Q: A phenylalanine sits in a loop just beyond a short strand of YebG, a damage-inducible protein from Gammaproteobacteria. A nanobody is modelled against that site.

The target sequence is: MAVTALYFSDRDGQDMALKNPDKMLFTTKAEADARDKMLELSEEIMVFLQRRVDNLPDELAEQCALAIAEERDLFQKALKKPELLNEDAE

The starting nanobody is: QVQLQESGGGLVQAGGSLRLSCAASGNTSDIKLSGWYRQAPGKERELVASILFRGYTYYADSVKGRFTISRDNAKNTVYLQMNSLKPEDTAVYYCAAANELTIRGGAIILDVYDYWGQGTQVTVSS

The predicted pose of the binder on its target:
Amino acid sequence: MAVTALYFSDRDGQDMALKNPDKMLFTTKAEADARDKMLELSEEIMVFLQRRVDNLPDELAEQCALAIAEERDLFQKALKKPELLNEDAE
Amino acid sequence: QVQLQESGGGLVQAGGSLRLSCAASGNTSDIKLSGWYRQAPGKERELVASILFRGYTYYADSVKGRFTISRDNAKNTVYLQMNSLKPEDTAVYYCAAANELTIRGGAIILDVYDYWGQGTQVTVSS
């Protein structure tokens, strides 16, 4: 490509990416796509949590879902070894 | 309208440093993107560094770690600090600015500018 660009996830959107460039702007499309996939997972986890937990406020559900989605690989490993979730919590 | 004036070019030995300045005048409060380009003899103009209006910076791989772009909003001036200079850095350096970001399908395009300076020569000798 002859074009030099910075990439962002459509789920974050242009305005949020410009306000938070260190977290939401990337020099490769692959990095932006990876974040987009993480955010997609976060949205599904949020819906799941609000279906299973009565009276869970939107903001808290969103925060929890994002925290889990950001650590999807850790959670996958923890299915067999649950202590991994809190190994460095001390 | 915005007018751009580069300064700070010159002759320097390899390993040396120079700081380029790009002073902007006119309606400068709306500048969203500033950048430095260079053009060596027989080569196409290439983007060296950019700075977004909120301060995020981009560098070409060939200069990363050696060059630093910065902005002084009080002086309406963008700088390019060039350290560890090499003969291959020899070129005419141009500053450029844009009033709007060009955004296409999840990408902020760093190659679109509305205003250009006239250029300043940087020559790095062996």

How do the two meet?

A: The nanobody's CDR3 runs along the target's backbone from Thr4 to that phenylalanine, Phe8, with CDR2 alongside. All structures and outcomes here are computed predictions, with no binding measurements behind them. Numbering is sequential along each chain, not an antibody scheme. Each round makes a replacement in the nanobody and compares it with the template, the best design so far.

Q: In CDR2, Tyr58 rests against the target's Thr4. How would you describe the impact of tyrosine 58 to arginine on binding?

A: Strongly negative, most likely. The complex can no longer be modelled with confidence. A flexible, charged chain may be a poor substitute for a flat ring against threonine.

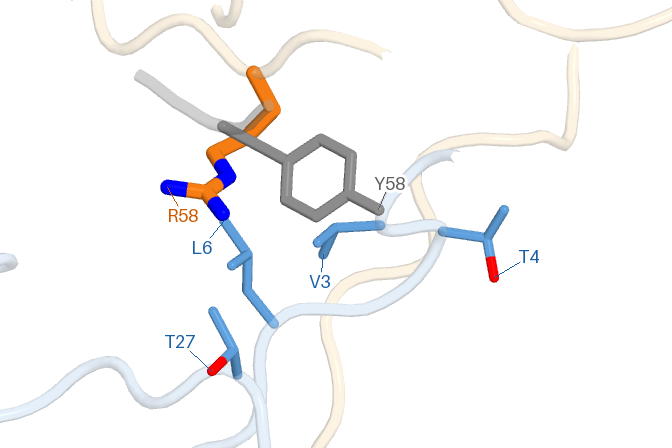
Tyrosine 58 to arginine near Thr4 and Leu6, with the old side chain gray, the new one orange and target residues blue. Each close-up shows one of several predicted models, with close polar atoms joined by dashes; a bond that most other predictions lack is treated as absent in the text.

Q: In CDR3, Leu110 makes a backbone hydrogen bond with the target's Thr4 and contacts both it and Leu6. Does leucine 110 to methionine damage the interface?

A: Yes, binding likely suffers badly, and no reliable arrangement emerges. Methionine is also hydrophobic, so leucine's branched shape may matter.

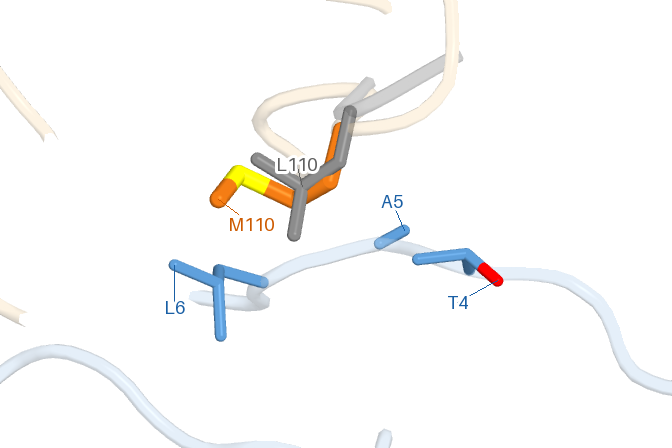
Leucine 110 to methionine beside the target's Thr4, Ala5 and Leu6.

Q: Ile109 leans on the target's Val3. Is isoleucine 109 to valine favourable or unfavourable?

A: Unfavourable, by prediction. Valine only grazes the target's Thr4 and Ala5. Elsewhere, the nanobody's Leu47 and Tyr58 leave Thr4 and its Tyr56 leaves Leu6, while new contacts form with the target's Ala2, Lys19 and Asp22. The shorter side chain may let the nanobody shift.

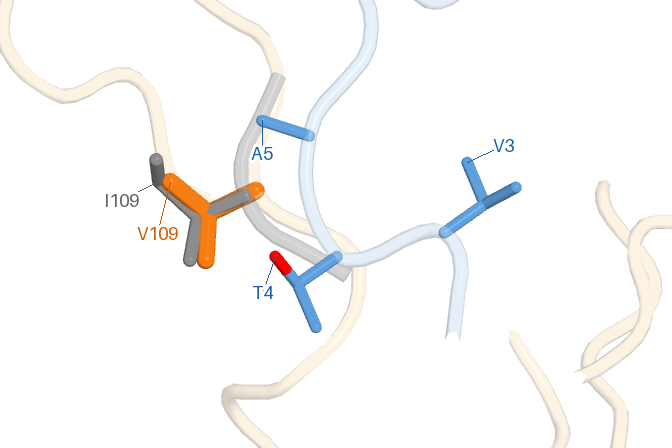
Isoleucine 109 to valine near the target's Val3, Thr4 and Ala5.

Q: Asp111 touches the target's Thr4 and hydrogen-bonds to its backbone. How would aspartate 111 to glutamate change engagement?

A: It leaves predicted engagement about unchanged, so the template stays. Glutamate keeps those contacts and adds a hydrogen bond to Thr4, while the nanobody's Ile109 loses Val3. Gain and loss may cancel.

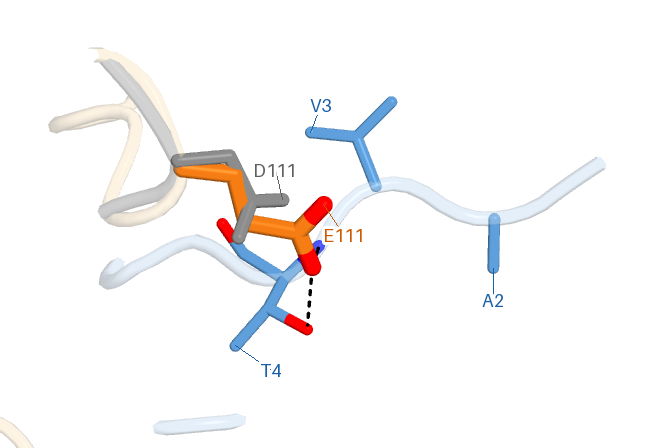
Aspartate 111 to glutamate near the target's Ala2, Val3 and Thr4.

Q: In CDR2, Leu52 just brushes the target's Leu6 and Leu25. True or false: leucine 52 to isoleucine would boost affinity.

A: False; predicted affinity goes down. Isoleucine skims the target's Leu6 and Leu18, and the nanobody's Arg54 loses contact with Lys19. Branching next to the backbone may unsettle CDR2.

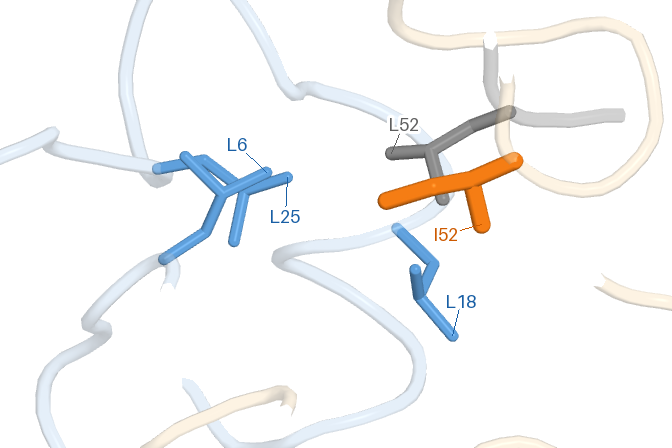
Leucine 52 to isoleucine among the target's Leu6, Leu18 and Leu25.

Q: Tyr56 lies against the target's Leu6 and Pro21. What impact would tyrosine 56 to tryptophan have?

A: A large negative one, most likely. The nanobody's placement becomes uncertain, perhaps because the double ring needs more room than this spot offers.

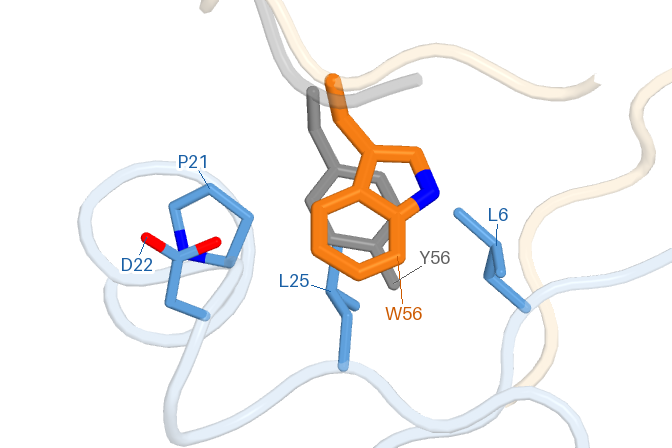
Tyrosine 56 to tryptophan near the target's Leu6, Pro21, Asp22 and Leu25.

Q: Gly106 forms a backbone hydrogen bond with the target's Phe8. Would glycine 106 to aspartate damage the interface?

A: No, binding likely holds level, and the template stays. Aspartate keeps the bond, touches Phe8 and forms a salt bridge with the target's Lys29. It also approaches the target's Asp33, whose like charge may offset those gains.

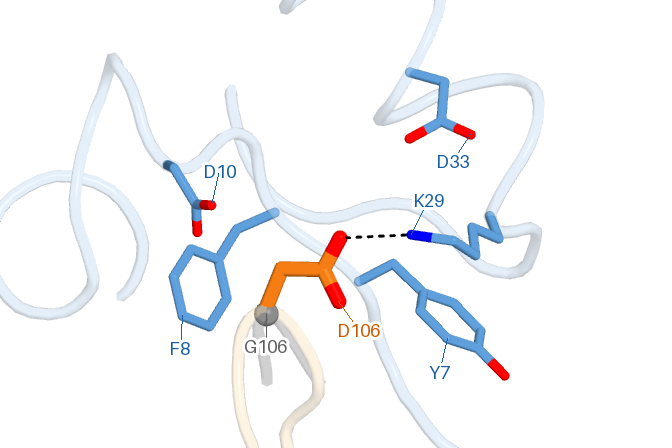
Glycine 106 to aspartate near the target's Phe8, Lys29 and Asp33.

Q: Take the same glycine, with its backbone bond to Phe8. State whether glycine 106 to serine is favourable or unfavourable.

A: Favourable in the prediction, and Ser106 enters the template. Serine keeps the bond and adds contact with Phe8. It plausibly supplies the same extra surface as aspartate without the repulsion.

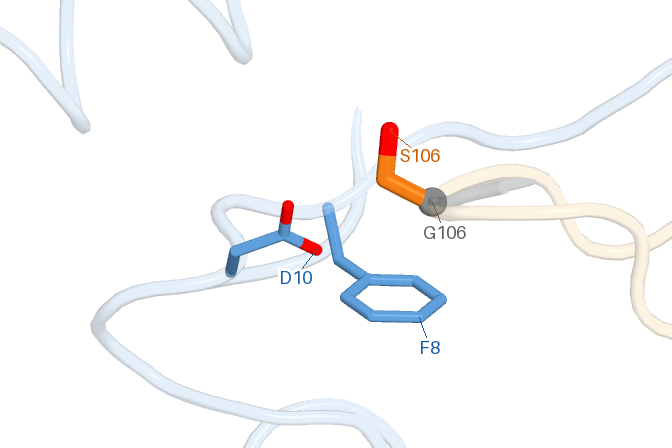
Glycine 106 to serine beside the target's Phe8 and Asp10.

Q: Ile108 shares a backbone hydrogen bond with the target's Leu6 and nestles among Phe8, Leu18 and Leu25. How would isoleucine 108 to methionine change engagement?

A: It is expected to weaken it. Methionine retains all those partners and also reaches the target's Gln14, so the contacts don't explain the decline. Isoleucine's stiffer side chain may better suit this strand-like stretch.

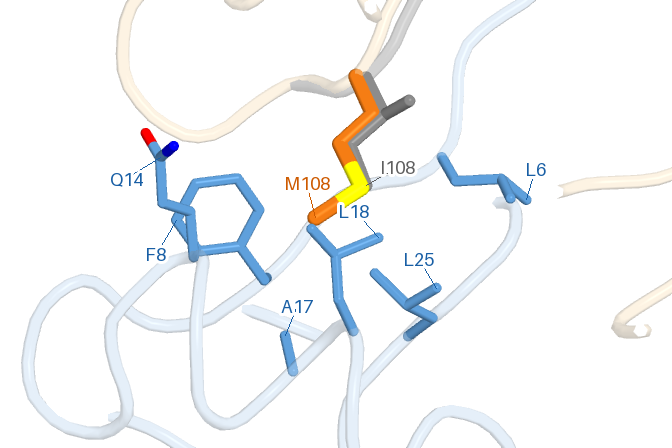
Isoleucine 108 to methionine among the target's Phe8, Gln14, Leu18 and Leu25.

Q: Back to Leu52, lightly touching the target's Leu6 and Leu25. True or false: leucine 52 to glutamine would raise affinity.

A: False; modelled affinity falls. Glutamine makes only faint contact, with the target's Leu18. A polar amide probably finds little to bond with among leucines.

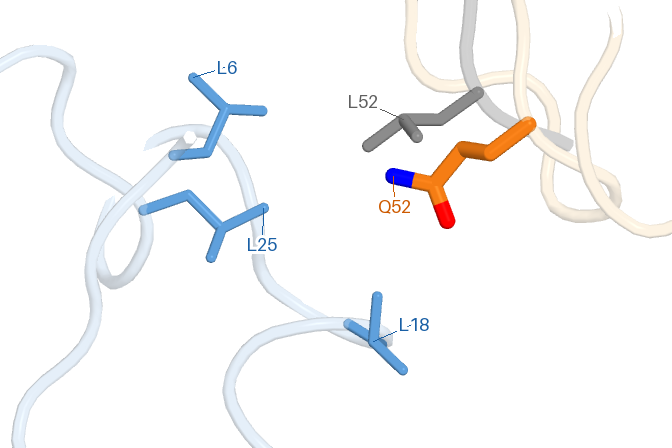
Leucine 52 to glutamine near the target's Leu6, Leu18 and Leu25.

Q: Starting again from that lightly engaged leucine, how would you describe the impact of leucine 52 to phenylalanine?

A: Negligible, most likely, so leucine stays. The ring settles against the target's Leu6 without a net gain. The position seems to accept hydrophobic side chains that don't branch next to the backbone.

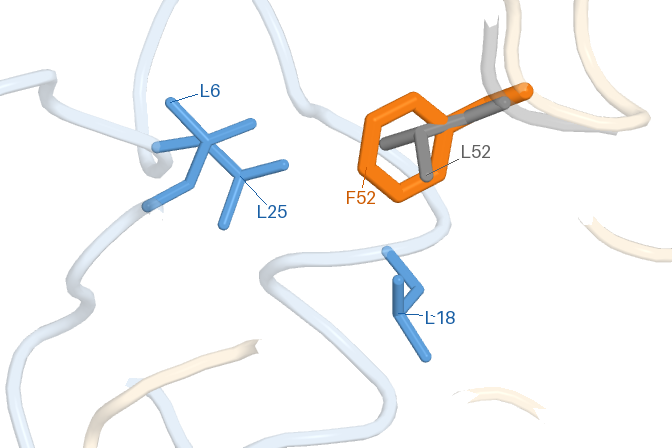
Leucine 52 to phenylalanine with the target's Leu6, Leu18 and Leu25.

Q: Leu110 still bonds to the target's Thr4 backbone and rests on Thr4 and Leu6. Does leucine 110 to lysine harm the interface?

A: Yes, predicted binding suffers severely, with no trustworthy model of the complex. Lysine gives up the branched shape and probably brings a charge against hydrophobic surface.

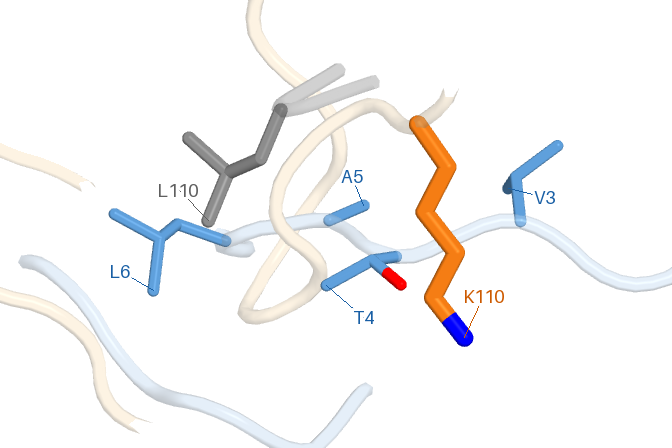
Leucine 110 to lysine, overlaid on the earlier design's pose, near the target's Thr4 and Leu6.

Q: Tyr56 has its ring against the target's Leu6 and Pro21. Is tyrosine 56 to glycine favourable or unfavourable?

A: Favourable, as computed, and Gly56 joins the template. Only a slight touch on Pro21 remains, so lost contact accompanies the gain. Together with the tryptophan result, this suggests crowding here, though glycine's backbone freedom could also help.

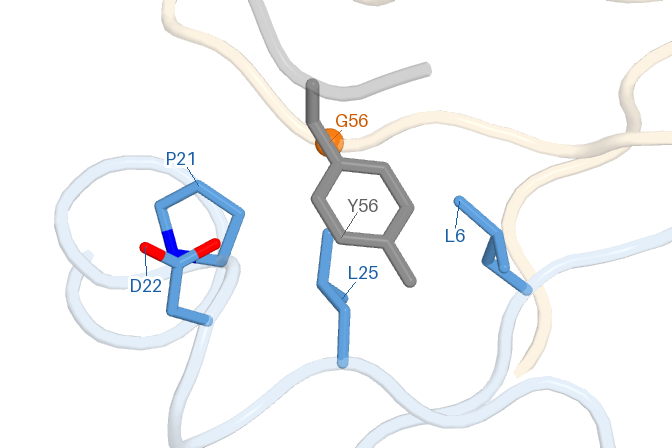
Tyrosine 56 to glycine near the target's Leu6, Pro21, Asp22 and Leu25.

Q: Return to Ile109, which contacts the target's Val3. What would isoleucine 109 to serine do to engagement?

A: It greatly weakens predicted engagement, leaving the binding position unresolved. Serine is smaller and more polar than valine and fares worse, so hydrophobic bulk here may help hold CDR3 in place.

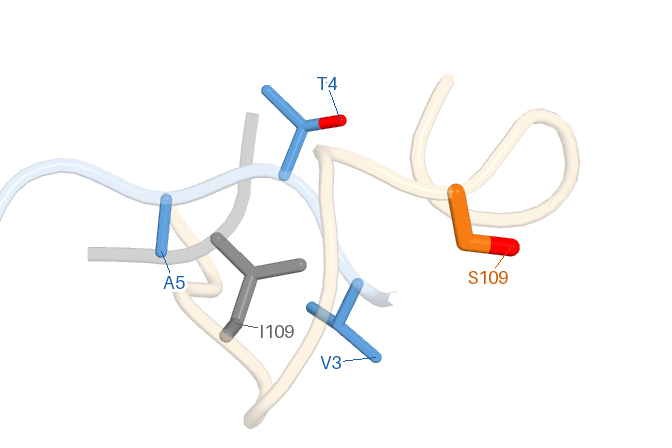
Isoleucine 109 to serine, overlaid on the earlier design's pose, near the target's Val3, Thr4 and Ala5.

Q: In the current template, Arg54 only skims the target's Leu18, Lys19 and Pro21. True or false: arginine 54 to threonine would boost affinity.

A: True, predicted affinity goes up, and the template takes Thr54. Threonine sits against Leu18 and hydrogen-bonds to its backbone. A short side chain carrying both a methyl and a hydroxyl seems to fit, and removing positive charge near Lys19 may help.

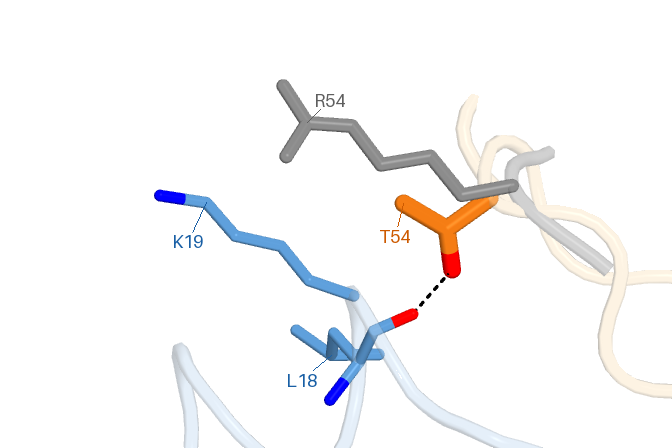
Arginine 54 to threonine beside the target's Leu18 and Lys19.

Q: Leu110 now contacts the target's Thr4, Ala5 and Leu6, keeping its backbone bond. How would you describe the impact of leucine 110 to tyrosine?

A: Very negative, most likely. Again no dependable complex emerges. With methionine and lysine faring similarly, the space appears closely matched to leucine.

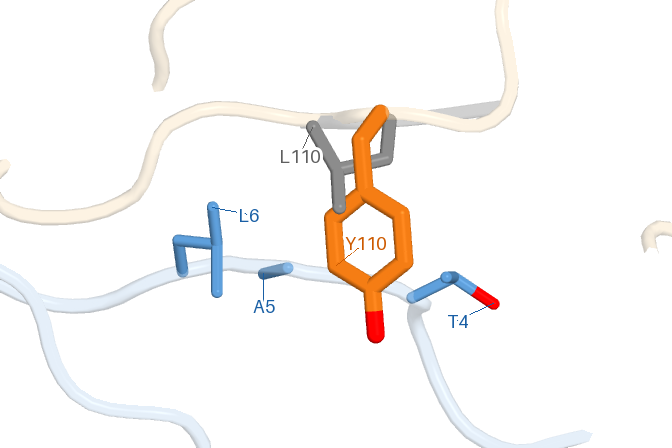
Leucine 110 to tyrosine beside the target's Thr4, Ala5 and Leu6.

Q: Gly56 scarcely reaches the target's Pro21. With Thr54 present, would glycine 56 to tyrosine damage the interface?

A: Yes, binding likely suffers. Tyrosine regains the target's Leu6 and Pro21, the nanobody's Leu52 meets Leu6, and its Asp111 adds a hydrogen bond to Thr4. However, Thr54 loses its bond to the target's Leu18. The ring may keep CDR2 from settling close.

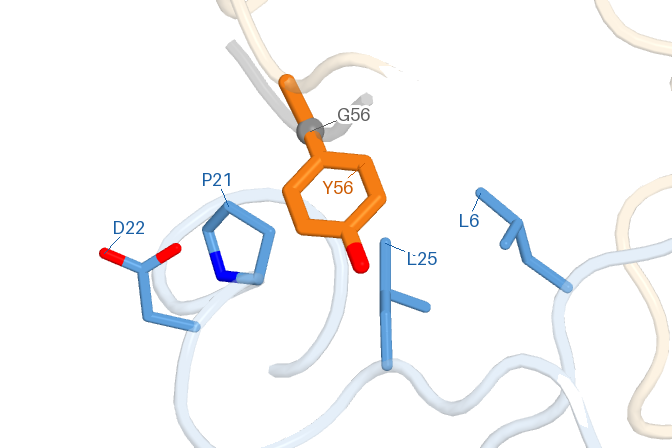
Glycine 56 to tyrosine near the target's Leu6, Pro21, Asp22 and Leu25.

Q: Asp111 hydrogen-bonds to the backbone of the target's Thr4. State whether aspartate 111 to glutamine is favourable or unfavourable.

A: Neither; it looks neutral in the prediction, so aspartate stays. Glutamine bonds to the backbone of the target's Ala2 and Thr4 and touches Val3 and Thr4. Hydrogen bonding, which all the residues tried here provide, seems to matter more than charge.

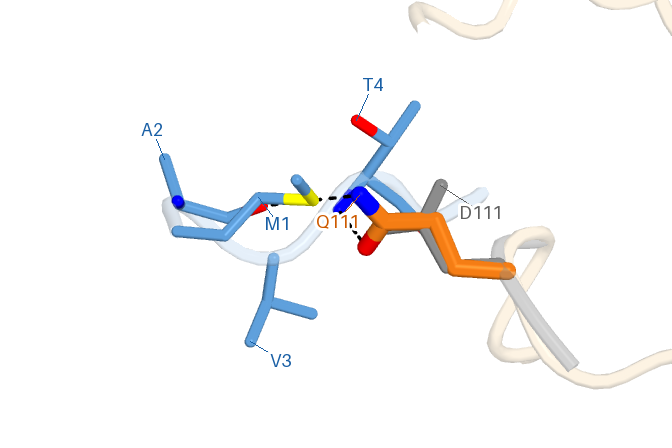
Aspartate 111 to glutamine near the target's Ala2, Val3 and Thr4.

Q: Which design comes out best?

A: The one carrying glycine 106 to serine, tyrosine 56 to glycine and arginine 54 to threonine. It is predicted to be far better than the start, although confidence in its interface is only moderate.

Its sequence is: QVQLQESGGGLVQAGGSLRLSCAASGNTSDIKLSGWYRQAPGKERELVASILFTGGTYYADSVKGRFTISRDNAKNTVYLQMNSLKPEDTAVYYCAAANELTIRGSAIILDVYDYWGQGTQVTVSS

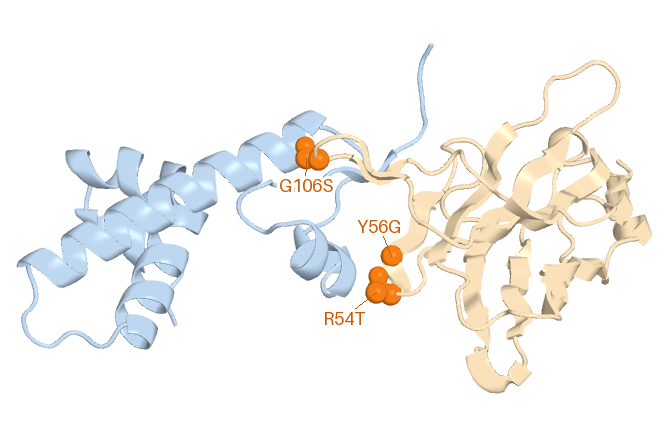
The final complex, with the target pale blue, the nanobody pale orange and side chains that differ from the start as orange spheres.

Q: What does this target want from a binder?

A: The predictions favour a CDR3 that pairs with the target's backbone at Thr4, Leu6 and Phe8, through nanobody positions 110, 108 and 106. They prefer leucine at 110, isoleucine at 108 and small, uncharged serine at 106. Isoleucine is also preferred at 109, though it makes no firm target contact in the final model. Position 111 accepts several hydrogen-bonding side chains.

In CDR2, they favour tyrosine at 58 against the target's Thr4, threonine at 54 against Leu18, glycine at 56, and leucine or phenylalanine at 52. They disfavour large rings at 56, arginine at 58, isoleucine or glutamine at 52, methionine at 108, smaller residues at 109 and every replacement tried at 110. Extra contacts alone do not reliably improve predicted binding here.